Designing a minibinder against the ribosomal silencing factor RsfS

The target, RsfS: MTATNHALQLAKAAADAAEEKIAERVTAIDVSDQMPLTDVFVIASAPSERQIGAIVDEVEDRLRELGSKPIRREGERDGRWVLIDFGDIIVHIQHEDEREYYALERLWKDCPEIDLTAIESPARPGASSSPDGSDGSDGSDGSGATP

The starting binder, a 75-residue minibinder: DDEEVLEEMKKELRKLLELFKSSDNREELLETYNRLRKYIEEQESLYNDPKDPNAKFIGYMKFFWRKLEEYIERR

Computed backbone of the complex, before any changes:
């Protein structure tokens, strides 16, 4: 049983977003054999509520670019953990200490971990590697364009 | 006490995940849905401080309980 290509693309985008905001221990678990409507859990941690919020915001931005919006969220009250249901994937960002305390990852210990390094990052609007790089109006050339 | 409650809630969540893995039976899904709804309501009445670790874990249970609801509606 395996996650769909679409779910893997969303998971990679969420993981890239988390890593851009310096999340710790970004892990993706293929839960497609255990969960009926969701293929991938993406789990990450951070040492502060502020960083957790930044990760959540970036994840939501990246997935919105791919047409994926949150269905529901839990955990906003104290800012130390957030669960976001995007349908095909679920994203869980939590404080490092609570990740160890609750140990929720152990619920999926029998599910295969996804090798995110084997998945190509989805193209982003305005990326210089895109053939449709016609929208040079946003952040154009922050990166070196020449070899 | 509080850690015992957390471990009990973890066991309930494990039961839910096993049901997801093993069952297409709508009646079994509905039975679990209603049992968990009552369990969650009872725990919420006992643990209403949002900083309480047990109150936070109830949030995890509600999240997956809503996922079960979605699955039942699509069956």

The binder's first and third helices face a site built from target strands (Arg72, Glu74, Leu83, Asp85), a loop (Ser32 to Thr38) and helical residues (Tyr102, Leu107, Trp108). All structures and binding effects here are computed and await experimental confirmation. Every substitution is in the binder, and each mutant is made from the current lead, initially the starting design.

Where does the Phe57Tyr, Phe63Tyr mutant stand against the current lead? Result: far behind in predicted binding. Tyr57 keeps the same partners, while Tyr63 hydrogen-bonds to target Asp85 but leaves Ile84. Hydroxyls may be costly to bury on these largely nonpolar patches, though either substitution could be responsible.

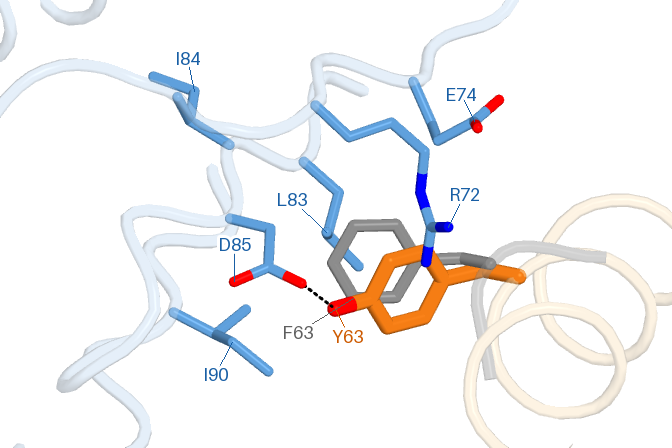
Phe63Tyr near target Leu83, Ile84 and Asp85, with the old side chain gray, the new one orange and target residues blue. Only one of the repeated predictions is pictured each time, with dashes for its possible hydrogen bonds; only those that persist from model to model count as bonds in the text.

What should we expect from Leu17Ala with Phe64Tyr? Result: binding is likely much impaired. Small Ala17 no longer reaches target Leu107 or Trp108. Tyr64 gives up target Phe41 and Trp108 and hydrogen-bonds to the Pro36 backbone. The pose shifts, suggesting that this hydrophobic contact helps seat the binder.

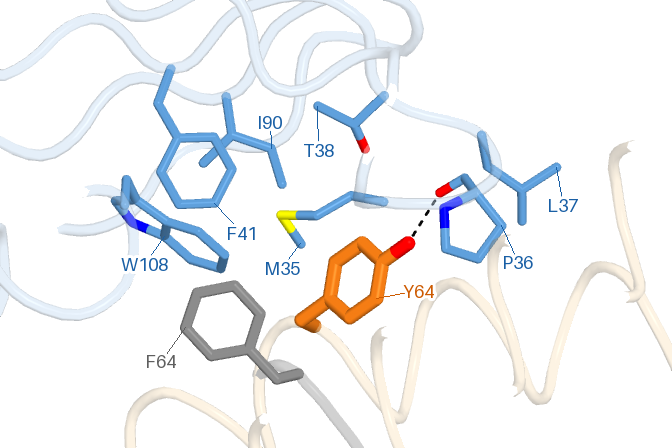
Phe64Tyr with target Met35, Pro36, Phe41 and Trp108.

Would Gly59Arg with Arg74Gln hurt the binder's grip? Result: no, it is predicted to improve it. Gly59 scarcely meets the target, whereas Arg59 forms a salt bridge with its Glu74. Binder position 74 rests on target Leu37 either way, so the new charge pair is the likelier cause. This mutant becomes the current lead.

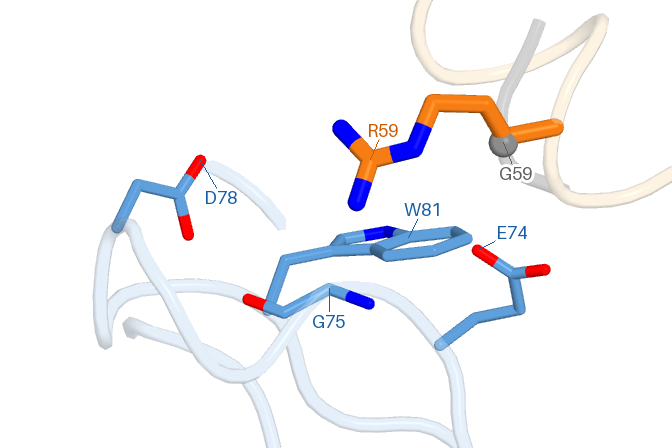
Gly59Arg with target Glu74 and Trp81.

Does Phe57Leu with Arg66Glu damage the interface? Result: yes, predicted binding suffers badly. Leu57 still meets target Tyr102 and Leu104, and Glu66 even gains a salt bridge to target Arg72. Packing against the target's Met35 and Pro36 thins elsewhere, but these contacts explain the loss poorly.

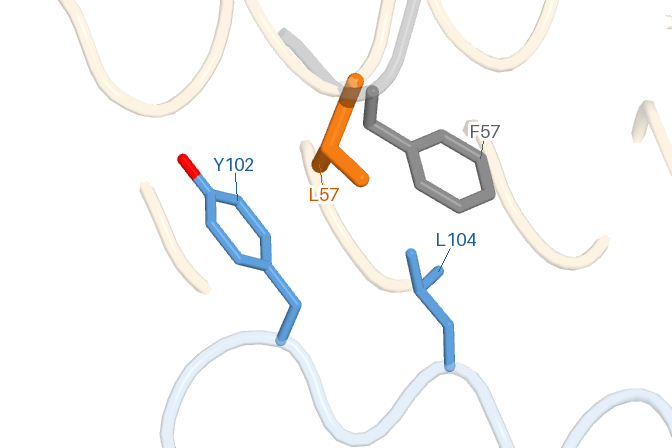
Phe57Leu with target Tyr102 and Leu104.

Is Phe63Tyr with Gln74His affinity-enhancing, affinity-reducing or neutral? Result: strongly affinity-reducing, by prediction. Tyr63 again bonds to target Asp85, now losing Arg72, Glu74 and Ile84, and His74 only grazes target Leu37. Binder Arg59 also loses its salt bridge. The hydrogen bond seems a poor trade for phenylalanine's broad packing.

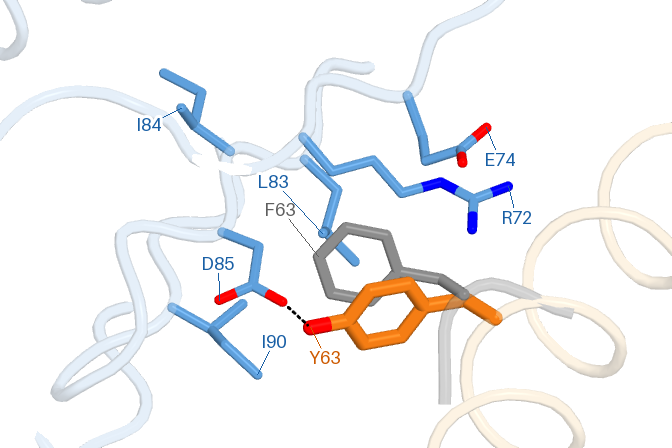
Phe63Tyr with target Arg72, Glu74, Ile84 and Asp85.

How does the Leu17Ile, Glu18Lys, Phe64Met mutant compare with the current lead? Result: far ahead in modelled binding. Ile17 keeps target Met35 and Trp108, and flexible, nonpolar Met64 keeps Met35 and Phe41 while releasing Trp108. Glu18 only brushes target Gln34, but Lys18 lies against it and pairs with Asp110. That charge match plausibly helps, although no substitution is tested alone. All three carry forward into the new lead.

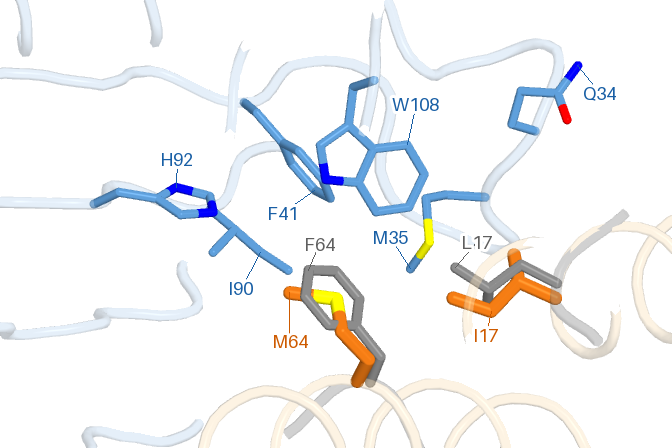
Phe64Met and Leu17Ile with target Met35, Phe41 and Trp108.

What is the expected outcome of Ile17Trp with Phe63Trp? Result: likely much weaker binding. Trp17 keeps the same partners, and Trp63 gains a backbone hydrogen bond to target Arg72 but loses Ile84. Binder Arg14 and Lys18 come away from target Gln34, so the bulky rings may be crowding the interface.

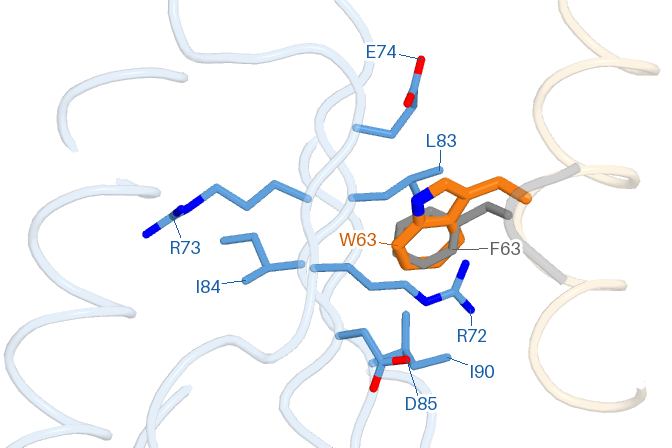
Phe63Trp with target Arg72, Leu83 and Ile84.

Would Arg14Lys with Ser22Ala loosen the binder's hold? Result: no, binding should hold about steady. Like arginine, Lys14 hydrogen-bonds to target Gln34 and the Leu107 backbone, lies against Leu107 and Trp108, and pairs with Asp110. Either long, positive side chain apparently serves here. Position 22 has no lasting target contact in either form. The current lead stays.

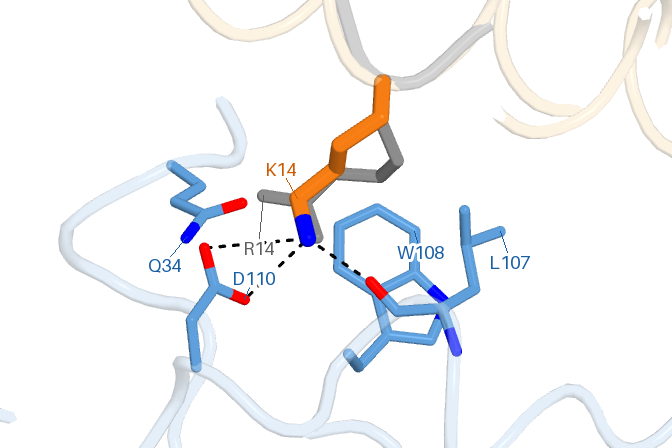
Arg14Lys with target Gln34, Leu107, Trp108 and Asp110.

Is the interface harmed by Lys10Phe with Tyr60Leu? Result: yes, binding likely suffers greatly. Phe10 cannot make lysine's hydrogen bond to the target Tyr102 backbone. Tyr60 touches target Trp81, Leu83, His92 and Leu104 and hydrogen-bonds to His92 and Trp108; Leu60 retains only Leu83. Leucine probably lacks both the reach and the polar tip this pocket suits.

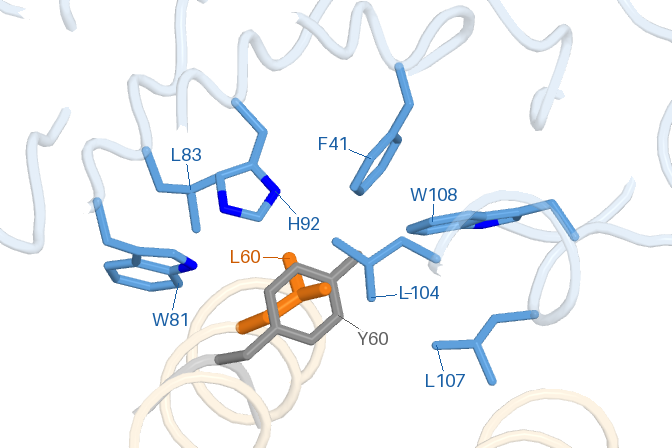
Tyr60Leu with target Trp81, Leu83, His92, Leu104 and Trp108.

How would you classify Leu6Ile, Arg59Glu and Glu70Tyr together? Result: sharply affinity-reducing in the model. Ile6 loses target Tyr101 and Tyr102, and Tyr70 moves from target Leu37 to Ile71. Glu59 forfeits the salt bridge and settles on no partner, as expected if target Glu74 repels it.

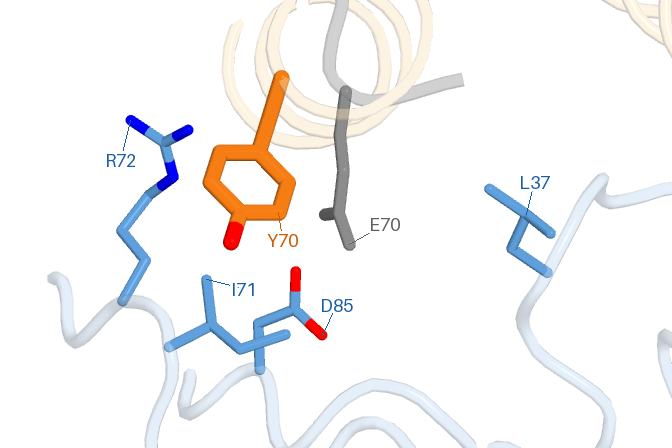
Glu70Tyr with target Leu37, Ile71 and Asp85.

Where does the Ile17Pro, Glu70Tyr, Gln74Met mutant rank? Result: far behind the current lead in computed binding. Pro17 exchanges target Met35 and Trp108 for Gln34. Tyr70 hardly reaches target Leu37, though Met74 keeps it. Proline lacks the backbone NH a helix needs and may distort the first helix, which would explain binder Arg14 losing its hydrogen bonds.

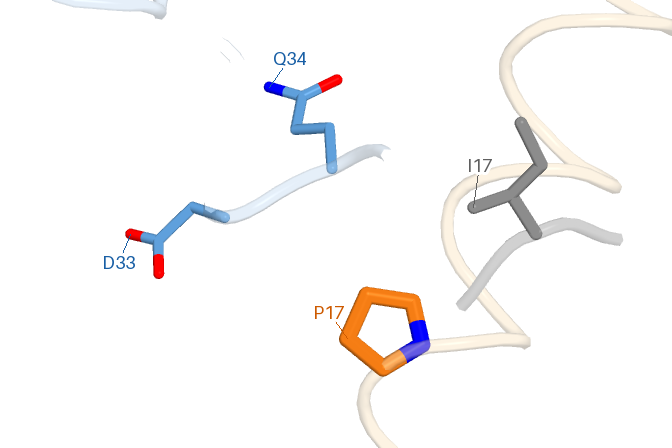
Ile17Pro near target Asp33 and Gln34, with the old binder laid onto the new pose.

What do we expect of Lys21Ala with Phe57Leu? Result: binding is likely impaired. Lys21 hydrogen-bonds to the target backbone at Ser32 and Met35, while Ala21 merely touches Gln34. Phe57 rests on target Tyr102 and Leu107, while Leu57 only skims Tyr102 and Leu104. Both replacements appear too small for the job.

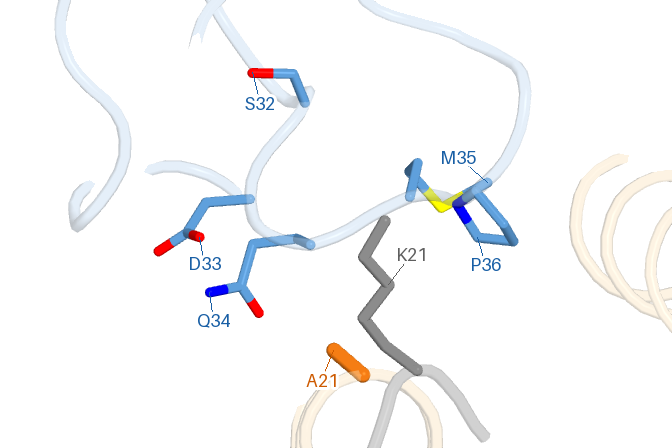
Lys21Ala with target Ser32, Gln34 and Met35.

Would Lys10Leu, Arg14Lys and Arg66Lys weaken the grip? Result: yes, the predicted weakening is large. Leu10 drops the hydrogen bond to the target Tyr102 backbone, and Lys66 stays against target Arg72. This time Lys14 keeps only target Leu107, and binder Lys18 loses Asp110. Since Lys14 was tolerated earlier, suspicion falls on position 10, where phenylalanine lost the same bond, though Lys66 is not excluded.

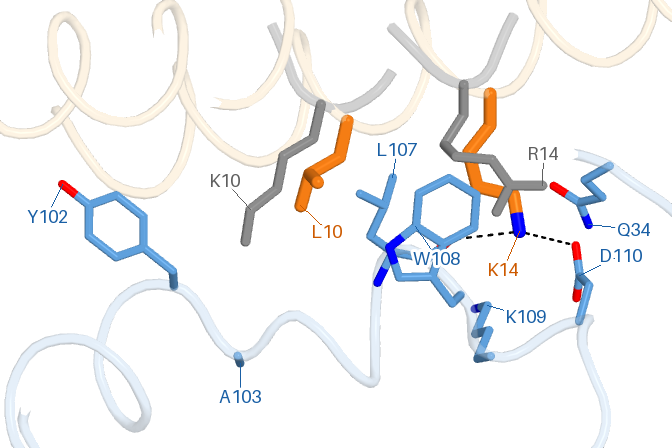
Arg14Lys and Lys10Leu with target Gln34, Tyr102, Leu107 and Asp110.

Do Arg14His, Phe20Met and Arg59His damage the interface? Result: yes, binding likely suffers. His14 keeps target Gln34, Leu107 and Trp108 but loses the Asp110 salt bridge, and His59 loses the one to target Glu74. Met20 makes only glancing contact with target Pro36. Histidine, shorter and mostly uncharged, seems a weak stand-in for arginine.

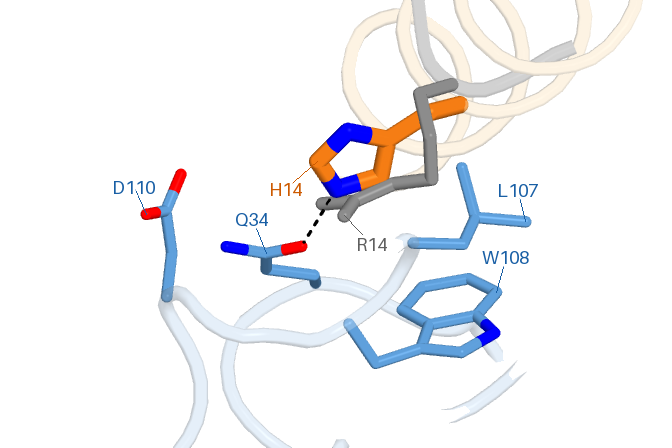
Arg14His with target Gln34, Leu107, Trp108 and Asp110.

Does Ile17Phe with Phe20Leu raise affinity, lower it or leave it unchanged? Result: it lowers predicted affinity. Phe17 still meets target Met35 and Trp108, and Leu20 still meets Pro36, so their partners do not explain the drop. Binder Lys18 and Lys21 lose contacts with the target loop, perhaps because a ring at 17 nudges them away.

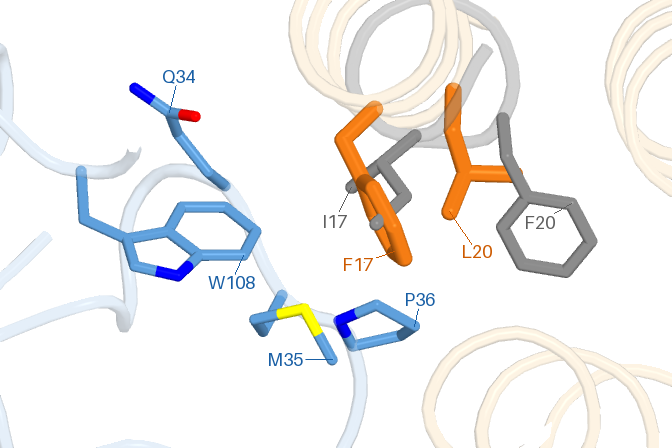
Ile17Phe and Phe20Leu with target Met35, Pro36 and Trp108.

How does the Arg14Asp, Lys21Glu, Lys56Ser mutant stand beside the current lead? Result: far behind in predicted binding. Asp14 holds no target residue, Glu21 loses the hydrogen bonds to the loop backbone, and Ser56 loses the salt bridge to target Glu98. Acids at 14 and 21 probably sit badly near target Asp110 and Asp33.

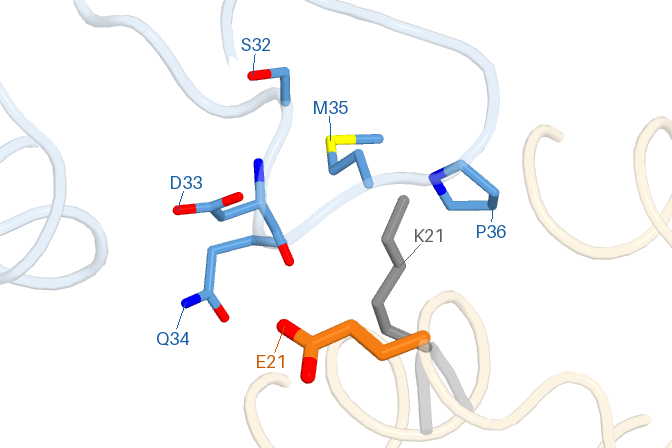
Lys21Glu with target Ser32, Asp33, Gln34 and Met35.

The best design overall carries Leu17Ile, Glu18Lys, Gly59Arg, Phe64Met and Arg74Gln. It is predicted to bind far better than the start, with a confidently modelled interface.

Its sequence: DDEEVLEEMKKELRKLIKLFKSSDNREELLETYNRLRKYIEEQESLYNDPKDPNAKFIRYMKFMWRKLEEYIEQR

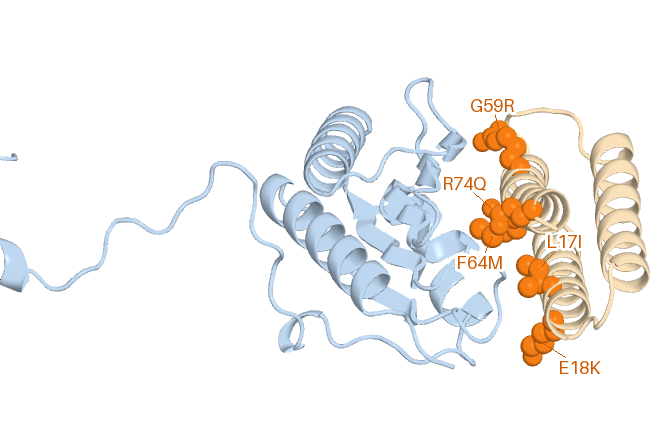
The whole final complex, with the target pale blue, the binder pale orange and side chains that differ from the start as orange spheres.

So what does RsfS want from a binder? Because substitutions came in groups, each preference is an inference. The predictions favor an aromatic centre on the binder's third helix: Phe57 against target Tyr102, Tyr60 bonded to His92 and Trp108, and Phe63 spread over the strand around Leu83. Beside it, they favor medium-sized nonpolar residues, Ile17 and Met64, against target Met35. Around the rim they favor long, positive side chains: arginine or lysine at 14 and lysine at 18 for target Asp110, Arg59 for Glu74, and Lys10 and Lys21 for the target's backbone.

They disfavor added hydroxyls at 57, 63 and 64, tryptophan at 63, and alanine, proline or aromatic rings at 17. They also disfavor smaller residues at 57 and 60, hydrophobic ones at 10, and acids at 14, 21 and 59.